A minibinder for a Spirosomataceae carboxyltransferase domain-containing protein

A phenylalanine in a target loop is the landmark of this site, touched by residues from two of the starting binder's three helices. Around it lie other loops rich in proline and nonpolar side chains. The target is a carboxyltransferase domain-containing protein from Spirosomataceae, possibly just one domain of it, and the binder has 69 residues. All structures and binding effects described here are computational predictions, and none was measured.

Target sequence: MNYRIHPLSENAITLYFEQKISPEINDLVIASCLWIEENSFPGFIEVVPAYASLTVFYDLVELINQGYKSPFLFVKSKMQEIPFESLKTGNKPKNLIEIPVEYSGEDLQIVGRHSKLSEKEIIKLHTEPEYRVYMMGFLPGFAYMGGLNQKLATPRKKKPRLKVPAGSVGIAGAQTGIYPLESPGGWQLIGHTDKKLFDPSDRKLSLLSTGDYVKFKAV

Starting binder: DDEDEEIKKYLEKLLEVYKNIIKLFKKEGRDVSDFAVYKRLKGVKDEFGNDLKALKELYEELKDTFKLP

The landmark is target F138, met by binder Y18, V44, E47 and F48. Binder helix 3 lies against target P184, while the loop after helix 1 reaches the target stretch from P200 to S209. Each mutant makes one binder substitution in the template, the best design so far, and is compared with it.

The R30K substitution is favored by the calculation. In the binder loop, arginine hydrogen-bonds to the backbone of target P200, D202 and R203. Lysine keeps only the P200 bond but still rests against target R203 and L205. Elsewhere, binder D31 gains a backbone hydrogen bond with target R203, binder Y38 meets target F57, and binder R40 bonds to the backbone of target G137. The benefit may come from these adjustments more than from lysine's own contacts. This mutant becomes the template.

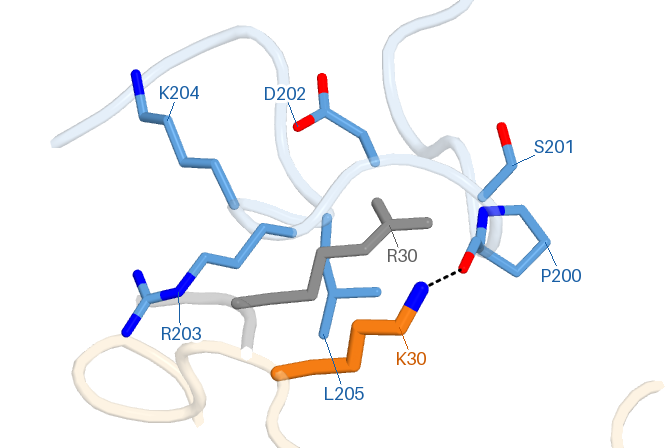
R30K beside target P200, D202, R203 and L205, with the old side chain in gray, the new one in orange and target residues in blue. Throughout, dashed lines are the polar contacts of just the one model drawn; the text follows the consensus of the predictions, so the two can differ.

With F66Y, the design ranks far lower. The helix 3 phenylalanine sits among target P140, L181 and F198, and the tyrosine mutant cannot be placed reliably on the target. This nonpolar patch probably offers the added hydroxyl neither room nor a partner.

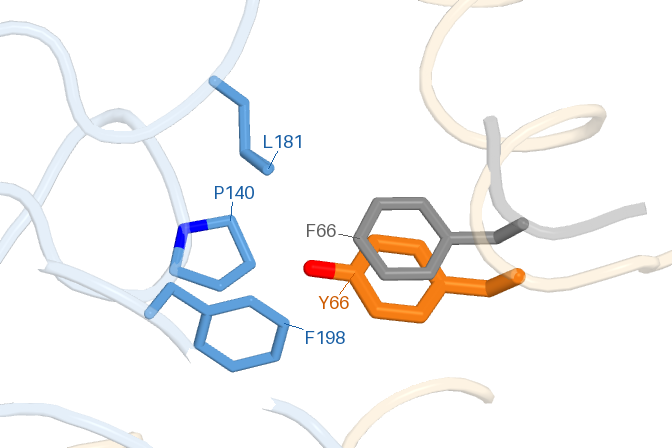
F66Y with target P140, L181 and F198.

E47T is strongly disfavored. From helix 2, glutamate forms a salt bridge with target R156, hydrogen-bonds to target W187, and lies against that residue and target F138. Threonine is short and uncharged, so it presumably cannot replace these interactions, although there is no trustworthy model of its complex to inspect.

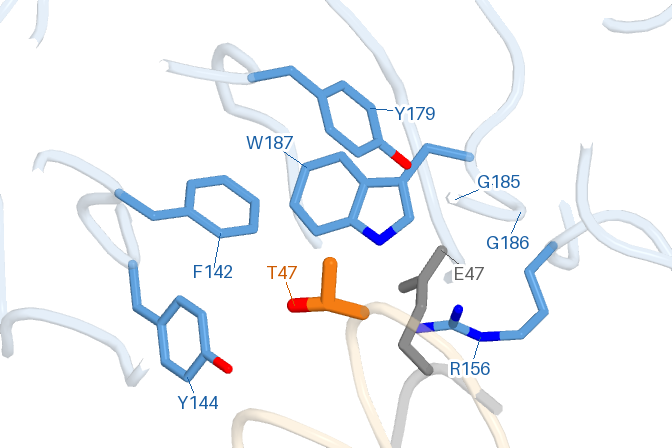
E47T among target F142, Y144, R156 and W187.

D34N leaves the ranking essentially unchanged. The loop aspartate touches target M136; asparagine does too, and adds contact and a hydrogen bond with target S209. The negative charge appears dispensable, but the extra bond brings no clear advantage, and the template keeps aspartate.

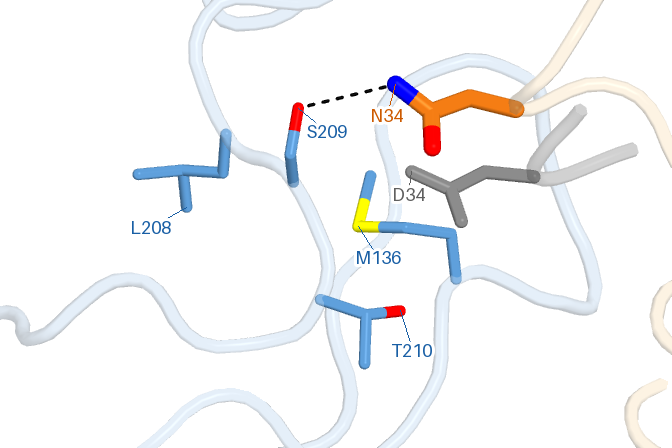
D34N near target M136, S209 and T210.

The modelled interface deteriorates sharply with D31W. The backbone of this loop aspartate bonds to that of target R203. With tryptophan, the binder sits differently and the new residue only grazes target E46. Even a contact made through the backbone can depend on the side chain, perhaps because that side chain helps shape the loop.

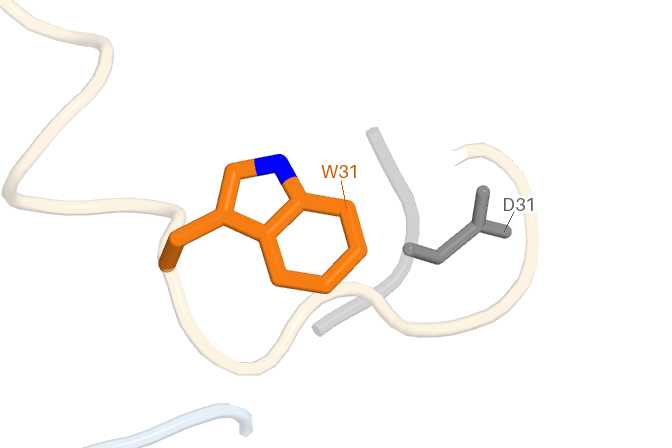
D31W, with the old binder laid onto the new pose and no target residue near enough to draw.

K39T ranks about level with the template and is not kept. Both side chains lie against target V48 and M135 from helix 2, and binder D34 gains a hydrogen bond to target S209. Lysine's length and charge seem unnecessary for this contact.

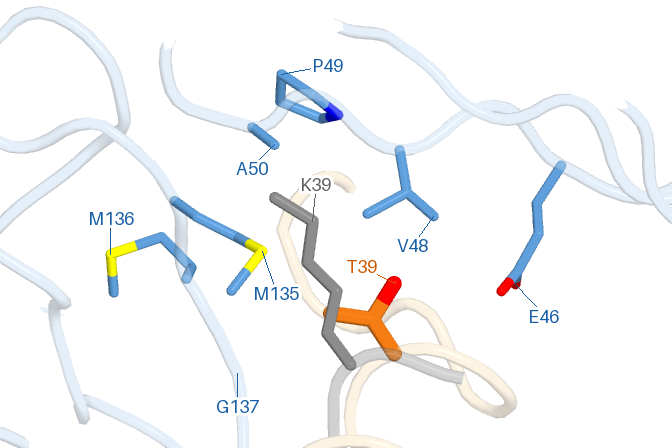
K39T beside target E46, V48 and M135.

The calculation disfavors E47Q. Glutamine gives up glutamate's contacts with target R156, W187 and F138, instead touching target F142 and hydrogen-bonding to target Y144. Among other shifts, binder Y18 trades its bond to the target F138 backbone for simple contact, and binder Y38 and K39 leave target F57 and V48, respectively. Since glutamine is nearly glutamate's size, this result and E47T together suggest that the charge matters.

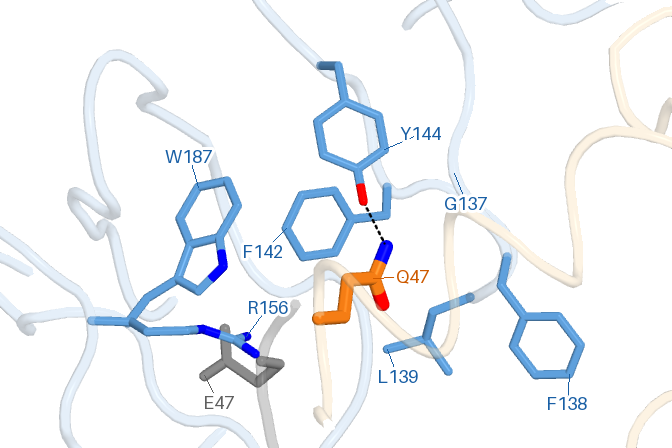
E47Q with target F138, F142, Y144, R156 and W187.

A54V ranks lower. The helix 3 alanine only brushes target P160, L162 and P184, whereas valine makes fuller contact with P184. The contacts do not explain the loss, though valine's branched side chain generally suits a helix less well than alanine's methyl.

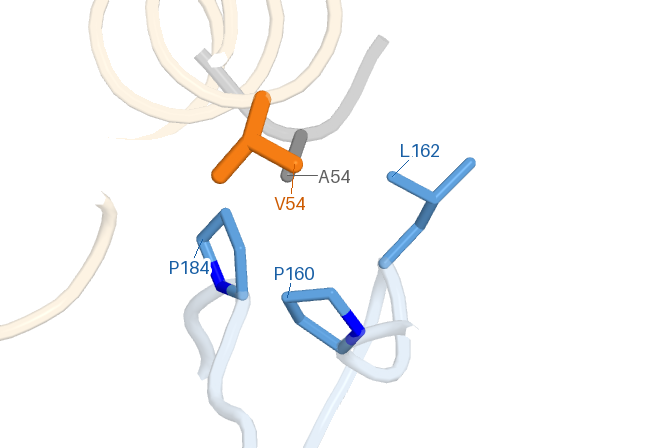
A54V near target P160, L162 and P184.

L58I makes the modelled interface much worse. Both isomers rest on target P184 from helix 3. Binder E57 loses touch with target L162, while binder D34 and R40 gain contacts with target S209 and L139, respectively. These small shifts hardly account for so large a drop; branching next to the backbone may strain the helix or its packing.

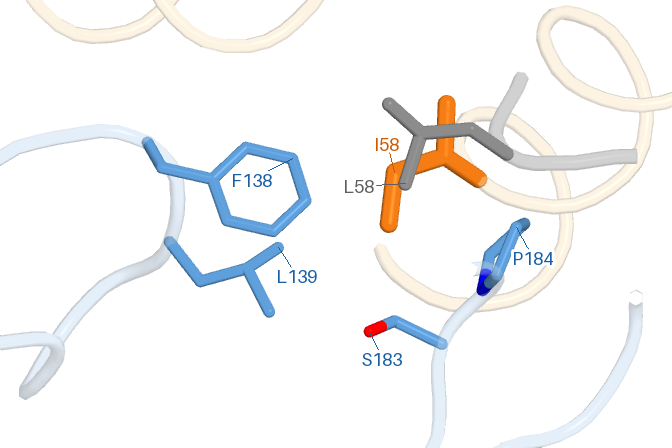
L58I beside target F138, L139, S183 and P184.

D31Y is heavily disfavored by the calculation. Where aspartate allows the loop its backbone bond with target R203, tyrosine yields no dependable arrangement of the complex. Taken with D31W, this suggests that the loop cannot accommodate a bulky aromatic residue here.

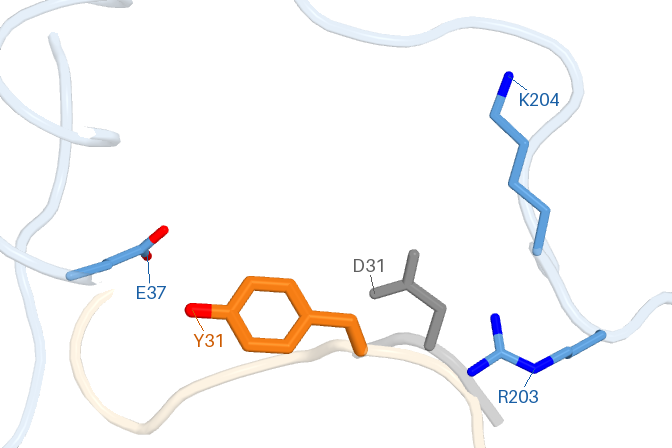
D31Y laid onto the earlier design's pose, with target E37, R203 and K204.

With R40S, the modelled interface improves. The helix 2 arginine hydrogen-bonds to the backbone of target G137 and L139 and lies against target G137 and F138. Serine instead makes a backbone-to-backbone bond with F138. Binder Y18 also settles against that phenylalanine, and binder D34 gains contact and a hydrogen bond with target S209. A smaller side chain may let the main chains approach more closely. This mutant, carrying K30 and S40, becomes the template.

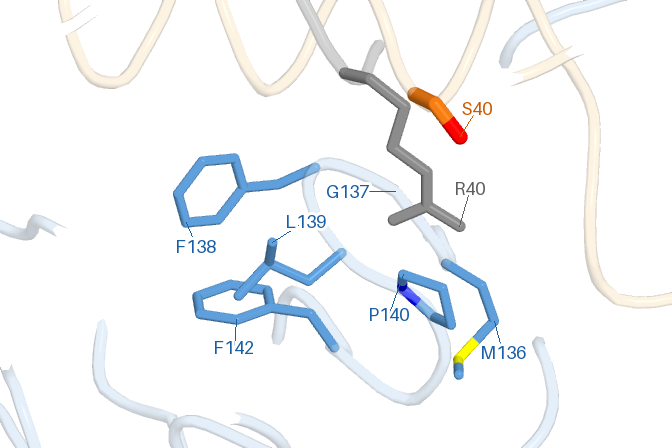
R40S along target G137, F138 and L139.

K39E makes little difference to the ranking. Glutamate preserves lysine's contacts with target V48 and M135 and its backbone bond to target E46, although a few others lapse, including the bond between binder S40 and target F138. Positive, neutral and negative residues thus fare similarly here. Lysine stays.

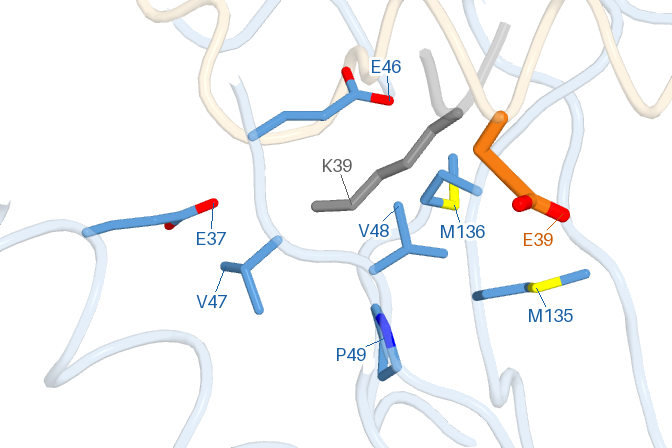
K39E next to target E46, V48 and M135.

K53E is neither favored nor disfavored. Both residues touch target L162 from helix 3, and glutamate adds a salt bridge to target K159, while binder S40 loses its backbone bond with target F138. The changes may offset each other, or the bridge may be worth little in competition with water. The template is unchanged.

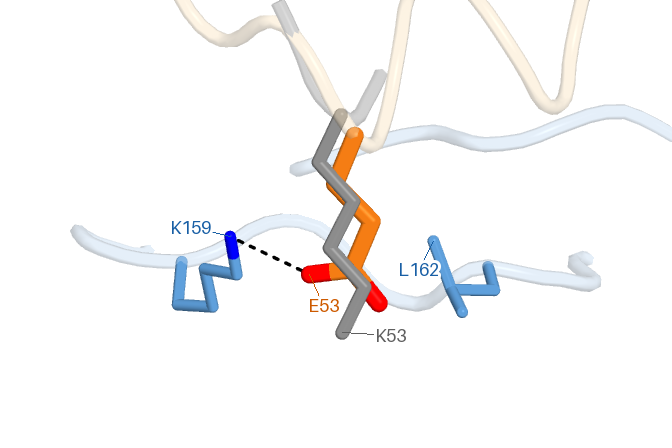
K53E with target K159 and L162.

The A36S mutant ranks about the same and is set aside. The loop alanine touches target E46, and serine hydrogen-bonds to it. However, the backbone bonds from binder V37 to target E46 and from binder S40 to target F138 disappear, as does the contact of binder K42 with target M135. A new hydrogen bond has to be weighed against whatever is lost around it.

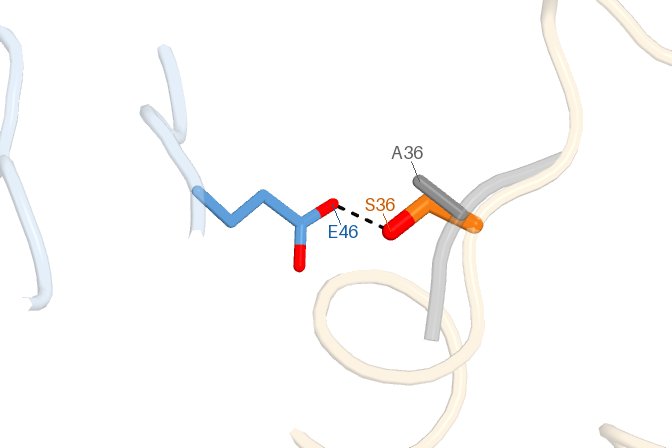
A36S beside target E46.

D34A ranks far below the template. Aspartate touches target M136 and S209 and hydrogen-bonds to the latter. Alanine holds no consistent contact, and the binder adopts another placement. Since asparagine is tolerated, the likely cause is the loss of reach and polarity rather than charge.

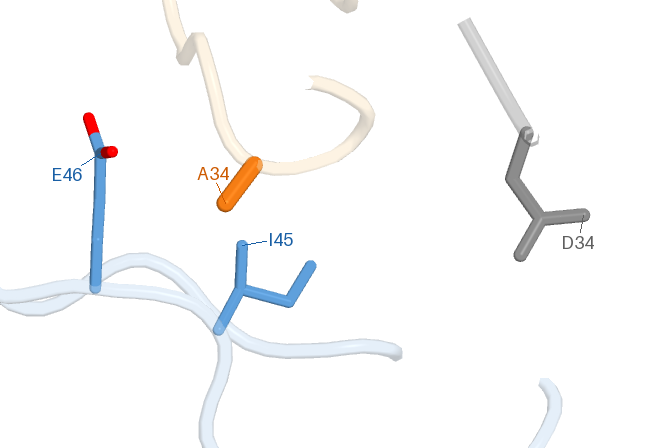
D34A with target I45 and E46, the old binder laid onto the new pose.

With D34E, the modelled interface holds steady. Glutamate stays against target M136 and S209 but moves its hydrogen bonding from S209 to the backbone and side chain of target T210. The position seems to accept different polar groups that can reach this patch. The template retains aspartate.

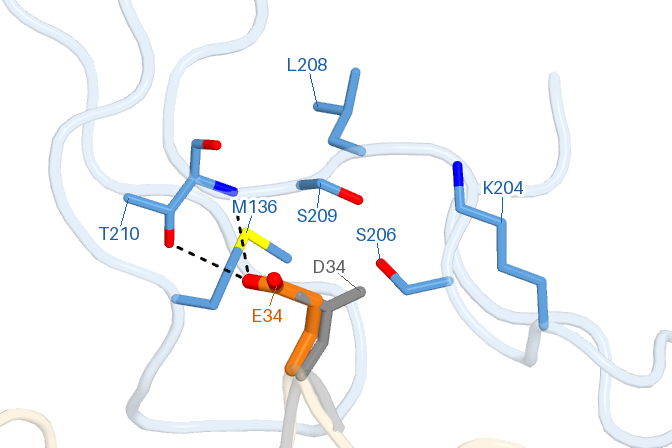
D34E near target M136, S209 and T210.

The best design overall carries R30K and R40S. It ranks far higher than the starting binder, and its interface is predicted with confidence.

Final binder: DDEDEEIKKYLEKLLEVYKNIIKLFKKEGKDVSDFAVYKSLKGVKDEFGNDLKALKELYEELKDTFKLP

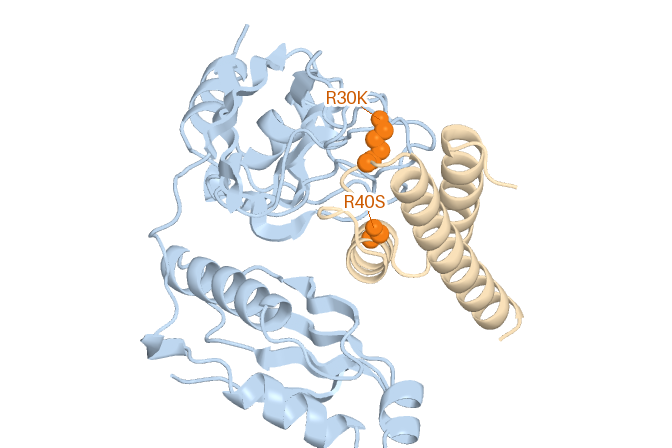
The final complex, with the target in pale blue, the binder in pale orange and the R30K and R40S side chains as orange spheres.

The predictions favor a binder that surrounds target F138, here with Y18, S40, V44, E47, F48 and L58. Binder position 47 does best with glutamate facing target R156 and W187, and position 40 prefers small serine to arginine. In binder helix 3, nonpolar shape appears to matter closely: alanine at 54, leucine at 58 against target P184, and phenylalanine at 66 against target P140, L181 and F198. Binder F25 and F35 also cover target F198, though neither is varied.

In the binder loop, the calculation favors lysine over arginine at 30, aspartate over aromatic residues at 31, and aspartate, asparagine or glutamate at 34. Binder positions 36, 39 and 53 tolerate the substitutions tried without clear gain. The predictions argue against removing the charge at 47, trimming 34 to alanine, placing large rings at 31, adding a hydroxyl at 66, or branching next to the backbone at 54 or 58.